# Substitutions in a helical minibinder against an iron-molybdenum cofactor biosynthesis domain

The target is a bacterial dinitrogenase iron-molybdenum cofactor biosynthesis domain-containing protein. All structures and effects on binding described here come from a predictive model, not from experiment.

Target sequence: MNSKNRSPHIKHASWGRLEIDGKAEPYKDAKLFPGGSRDWNWRETGTSHNPGIQISDVQELLDHGATIVVLSRGMAECLQVPRETLDFLKKRQITAHVLPTKEAVALYNKLSETEPVGGLFHTTC

Starting design: GEESEEFSRAMFRMLAMLMDEAMDSGDVEYARMMLELMLELLKENPEPGNEEYIEAVRDAFEQLDSQ

Here is the predicted structure of the unmutated complex.
């Protein structure tokens, strides 16, 4: 993976807080992708815990070149991932991992060393 | 069994949502009560994989105590 477009490393994750290497301010909800990160604002796409992560939520990860995505369900797995979203990714041959947030962070960091990985991180319930 | 596991997970999620709401409204005492119930539920209903949930709950306690 080219170091200029590397997916950012997650320094720390705790309830309600995601700290990214090289960024002074933590996120509560975040999109991470090759080359960057930003706040994940659920109002942009109309996302809620149920029915969950929308196709439009994952599209930005793919737009930045992710070929593997990690979708966190929250610390308590309150956030759903609809079948439609998973089918959309499968049709595009994007590998998707759906995990509770702590496990999602660990897998994402491992993949970020060698792969163009994207991630959606919900750090509360 | 599977029904018991589903009930425990549903209860845990409900408590987590209440805890988040309490934190958002600044009700520290209620948030703490929810966290205590969440931790107790996990300890009384041991299941594979609960270690990650226990860690998350303990992180929330630490964050709450730092306020």
């Amino acid at each position: 993976m080219n170091s200029k477009n590397r997916s950012p490393h997650i320094k720390h994750a705790s309830w309600g807080r995601l700290e990214i290497d090289g960024k002074a301010e933590p996120y509560k909800d975040a999109k991470l992708f090759p080359g960057g990160s930003r706040d994940w604002n659920w109002r942009e796409t109309g996302t809620s815990h149920n029915p969950g992560i929308q196709i439009s939520d994952v599209q930005e990860l793919l737009d930045h070149g992710a070929t593997i995505v990690v979708l966190s369900r929250g610390m308590a797995e309150c956030l759903q991932v609809p079948r439609e979203t998973l089918d959309f990714l499968k049709k595009r041959q994007i590998t998707a991992h759906v995990l509770p947030t702590k496990e999602a962070v660990a897998l994402y960091n491992k993949l970020s060393e060698t792969e163009p990985v994207g991630g959606l991180f919900h750090t509360t319930c | 069994g599977e029904e018991s596991e589903e009930f425990s997970r549903a209860m845990f999620r409900m408590l987590a949502m209440l805890m988040d709401e309490a934190m958002d409204s600044g009700d520290v005492e209620y948030a703490r009560m929810m966290l205590e119930l969440m931790l107790e539920l996990l300890k009384e209903n041991p299941e594979p994989g609960n270690e990650e949930y226990i860690e998350a709950v303990r992180d929330a306690f630490e964050q709450l105590d730092s306020q």

The 67-residue binder surrounds target W15 with A16, M19 and D20 from helix 1, M38 from helix 2, and A56 and A60 from helix 3. Helix 1 also meets target C78, T124 and C125, while helix 3 lies against the target's M75–E77 loop and K102.

1. The first round tries F7M/M17I/M23L in helix 1, where only M17 has steady partners, target C78 and C125. The variant is inferior by the score. The pose shifts, I17 trades target C125 for H49, and binder D20 loses its hydrogen bond to target W15. Branched isoleucine may fit less well than flexible methionine, but its effect is not isolated.

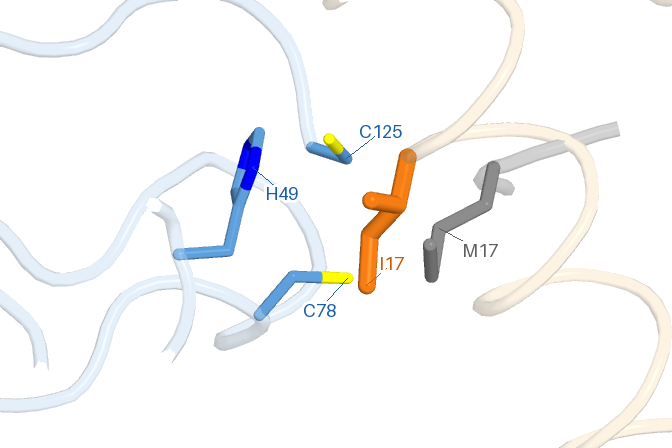
M17I near target H49, C78 and C125, with the old side chain gray, the new orange and target residues blue. Throughout, dashed lines are the polar contacts of just the one model drawn; some don't hold up in repeat predictions, and the text doesn't count them.

2. A16R/E55K/A56V changes both alanines, which touch target W15, and a glutamate beside target K102. By the score it is far inferior, and no reliable pose emerges. Arginine may crowd the interface, and K55 may repel the target lysine.

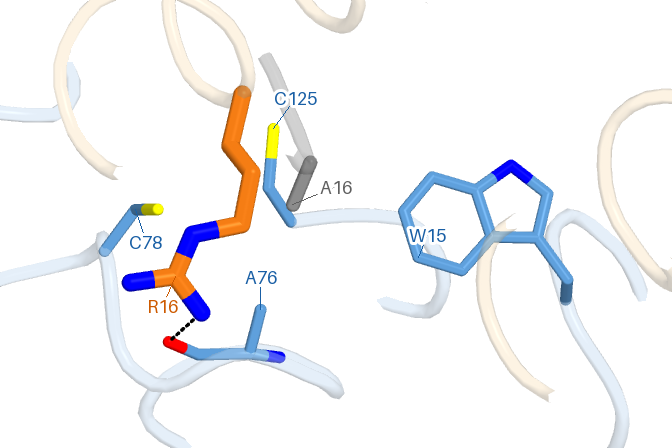
A16R with target W15, A76, C78 and C125.

3. M14R/F61I alters residues in helices 1 and 3 that lack steady target contacts. It proves superior by the score and becomes the parent sequence. Neither new residue engages the target, but the binder shifts, bringing A16, M17 and M19 against target C125, H49 and T124, respectively. The benefit is presumably indirect, perhaps through helix packing.

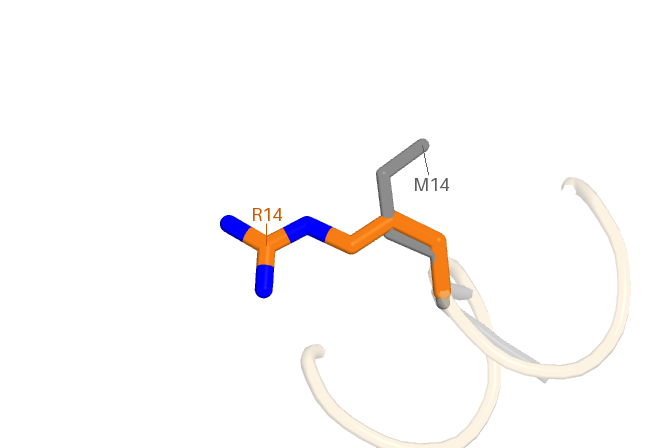
M14R, with the old binder overlaid on the new pose.

4. In E2V/E52T/Q63N, only Q63 of helix 3 currently touches the target, at R17. The result is far inferior by the score. The shorter N63 just grazes target S14 and R17, a small difference that does not explain so large a decline.

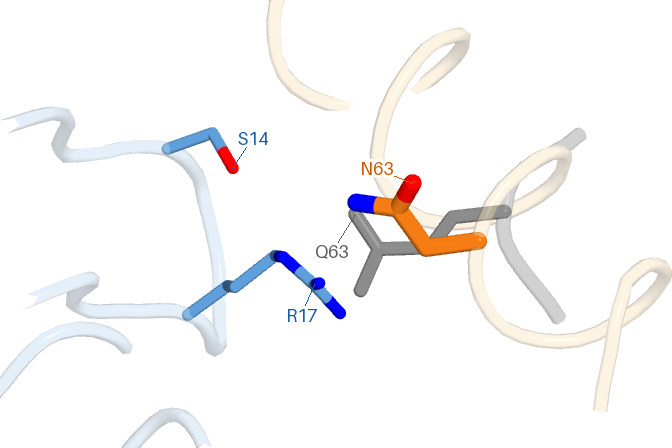
Q63N beside target S14 and R17.

5. D20L/Q63R replaces the same glutamine and an aspartate that forms a salt bridge with target K28 and a hydrogen bond with T124. Far inferior by the score, the variant cannot be placed with confidence. Leucine can make neither polar bond, and R63 would bring positive charge near target R17, so either substitution could be responsible.

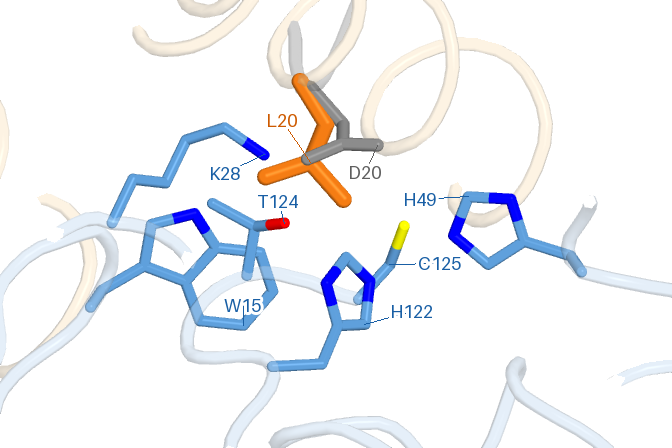
D20L overlaid on the parent pose, with target W15, K28, H49 and T124.

6. E6R/M19D/D59E changes M19, which rests against target W15 and T124, and two residues now without steady contacts. The score rates it superior, making it the parent sequence. D19 hydrogen-bonds to target W15 and E59 to target H12, while binder Q63 gains bonds to target S14 and the W15 backbone. These directional bonds may outweigh the contacts that binder D20 and Y53 give up, although no single substitution can be credited.

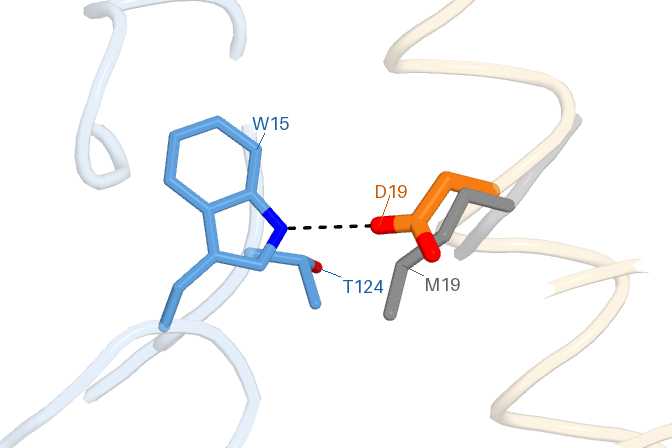
M19D beside target W15 and T124.

7. M23L/A56Y alters a helix 1 methionine against target K28 and a helix 3 alanine against target W15. The two designs are comparable by the score, so the parent sequence stays. L23 keeps its contact, and Y56 spans target W15, M75 and K102. The ring evidently has room, but brings no net gain in this pairing.

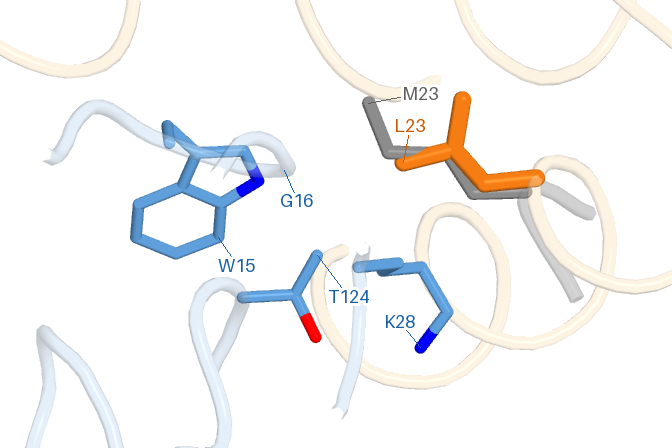
M23L with target W15, G16, K28 and T124.

8. M17I/A60F replaces the methionine touching target H49 and C125 and another alanine on target W15. This pair is far inferior by the score. I17 meets target H49 and C78, and F60 covers target W15 and G16. Hydrogen bonds from binder D19 to target W15 and from binder Q63 to target S14 disappear, suggesting that added bulk may displace these polar partners.

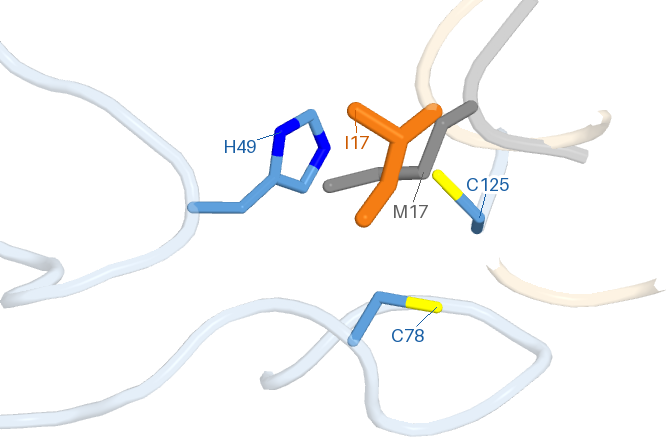
M17I among target H49, C78 and C125.

9. R13K/A56Y/Q63N changes R13 against target C78, A56 against target W15, and Q63 along target S14, W15 and R17. By the score, it is inferior. K13 keeps its contact and Y56 spreads as before, but N63 holds only target S14, and binder A16 leaves target C125. Those losses may contribute.

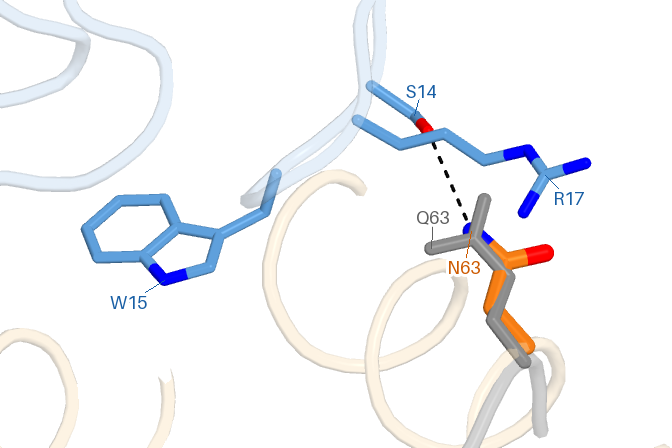
Q63N with target S14, W15 and R17.

10. D20E/Y53E lengthens the aspartate bonded to target K28 and T124 and replaces the helix 3 tyrosine lying on target A76. The outcome is far inferior by the score, with no dependable pose. Moving the carboxylate, exchanging an aromatic ring for a charge, or both may unsettle the interface.

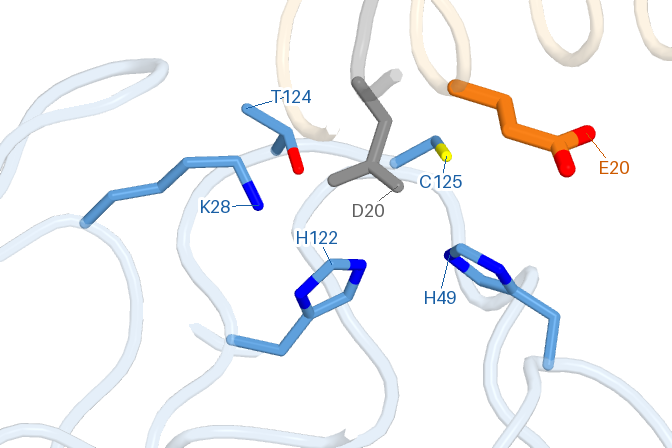
D20E overlaid on the parent pose, with target K28, H49, H122 and T124.

11. D20R/E59A reverses that aspartate's charge and removes the glutamate bonded to target H12. It too is far inferior by the score, and its placement is uncertain. Arginine would face target K28 with like charge, while alanine has no side chain group for the hydrogen bond.

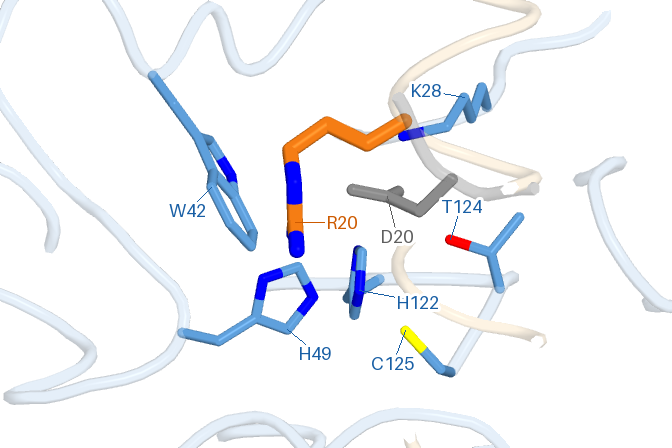
D20R overlaid on the parent pose, with target K28, W42, H49 and T124.

12. A60G/Q63N shortens two helix 3 residues, one on target W15 and the other along target S14, W15 and R17. Superior by the score, it becomes the parent sequence. G60 scarcely brushes the tryptophan, and N63 keeps all the glutamine's contacts. Since N63 fails to do so in rounds 4 and 9, removing the methyl group plausibly lets the shorter amide reach the target strand.

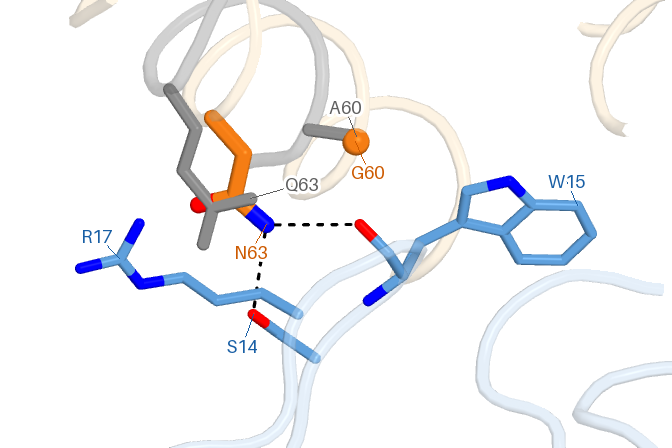
A60G/Q63N beside target S14, W15 and R17.

13. E36A/A56Y changes a helix 2 glutamate with no steady target partner and an alanine now only skimming target W15. The score is essentially unchanged, and the parent sequence remains. Y56 again reaches target W15, M75 and K102, apparently without adding value.

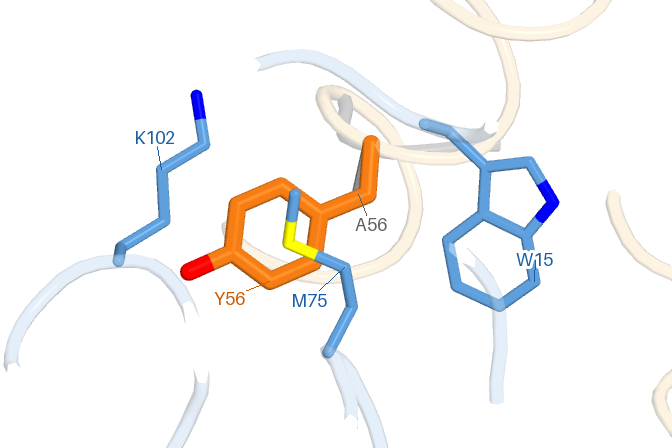
A56Y with target W15, M75 and K102.

14. A16L/G60Q enlarges the alanine against target C125 and the glycine beside target W15. The score marks it far inferior, and no convincing complex forms. Crowding is a likely cause, consistent with rounds 2 and 8, though neither position is tested alone.

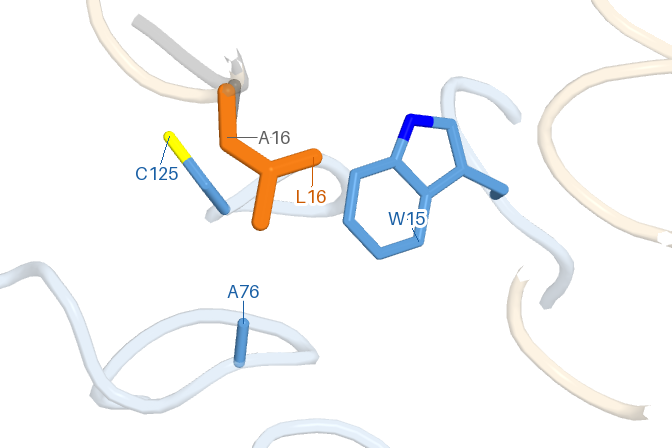
A16L among target W15, A76 and C125.

15. R13M/E59S removes charged residues that touch target C78 and S14, respectively. The variant is about level by the score and is not retained. M13 preserves its contact, while S59 makes only a glancing one. Neither charge seems essential here.

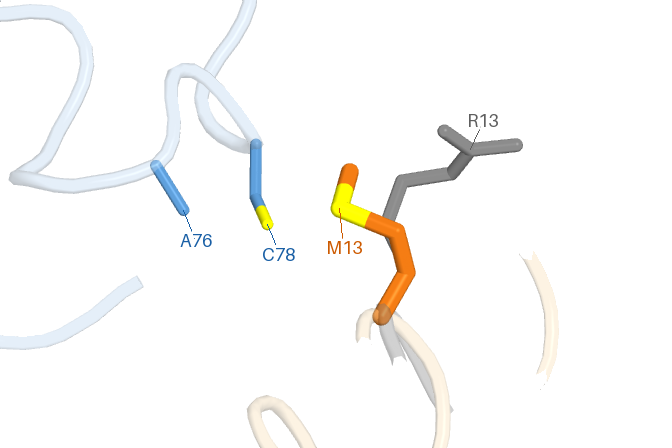
R13M near target A76 and C78.

16. M23L/A56Y returns, with M23 now touching target K28 and T124 and A56 at the edge of target W15. The score barely moves, leaving the parent sequence in place. L23 retains only target K28, and Y56 makes its familiar contacts. Gains and losses may be minor or may cancel.

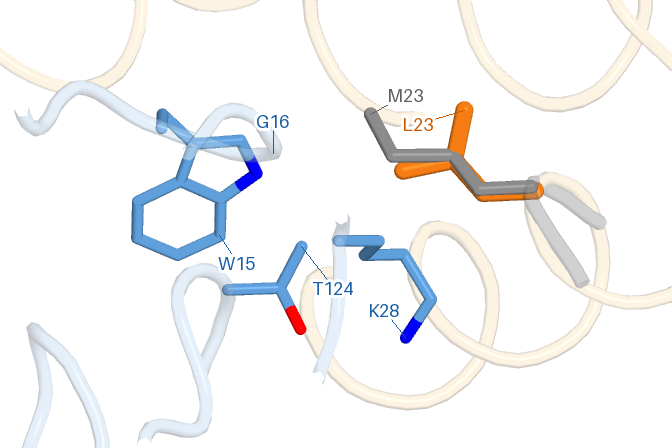
M23L near target W15, G16, K28 and T124.

17. M17I/D20E changes two residues against target H49, of which D20 also bonds to target K28 and T124. It is inferior by the score. I17 touches target H49 and C125, and E20 hydrogen-bonds to target H49, H122 and T124 but loses the K28 salt bridge. That loss may matter, as may the isoleucine, which appears only in inferior variants.

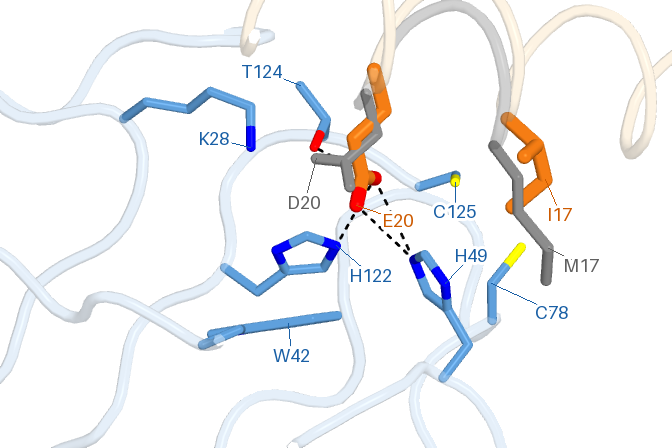
M17I/D20E with target K28, H49, H122, T124 and C125.

The best design is that of round 12, carrying E6R/M14R/M19D/D59E/A60G/F61I/Q63N. It is far superior to the start by the score, and its interface is predicted with confidence.

Final sequence: GEESERFSRAMFRRLAMLDDEAMDSGDVEYARMMLELMLELLKENPEPGNEEYIEAVREGIENLDSQ

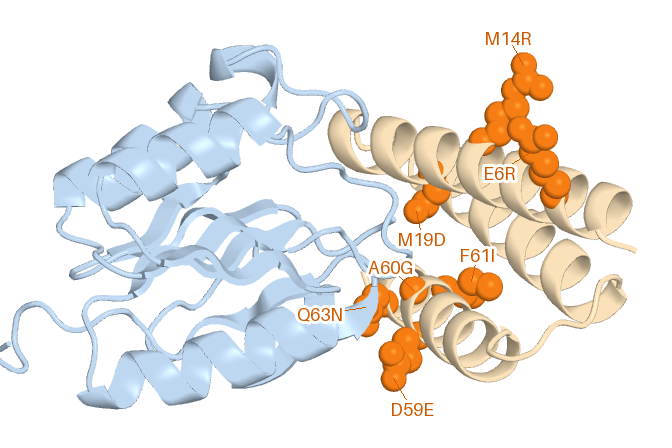
The final complex, with target pale blue, binder pale orange and side chains that differ from the start as orange spheres.

The predictions favor a binder that surrounds target W15 without crowding it. Nonpolar binder residues L35 and M38 meet the ring, D19 accepts its hydrogen bond, and G60 leaves room, paired with an N63 amide that bonds to the target strand. Nearby, binder D20 and D24 form salt bridges with target K28, and D20 also bonds to target T124. Binder A16, M17, M23 and Y53 complete the packing against the target's loops.

For predicted binding, it appears best to keep binder positions 16 and 60 small, and to avoid isoleucine at 17 or any replacement of the aspartate at 20, although this evidence comes from combined substitutions. Positions 13, 23, 56 and 59 seem more tolerant, and the extra contacts of a tyrosine at 56 bring no evident advantage.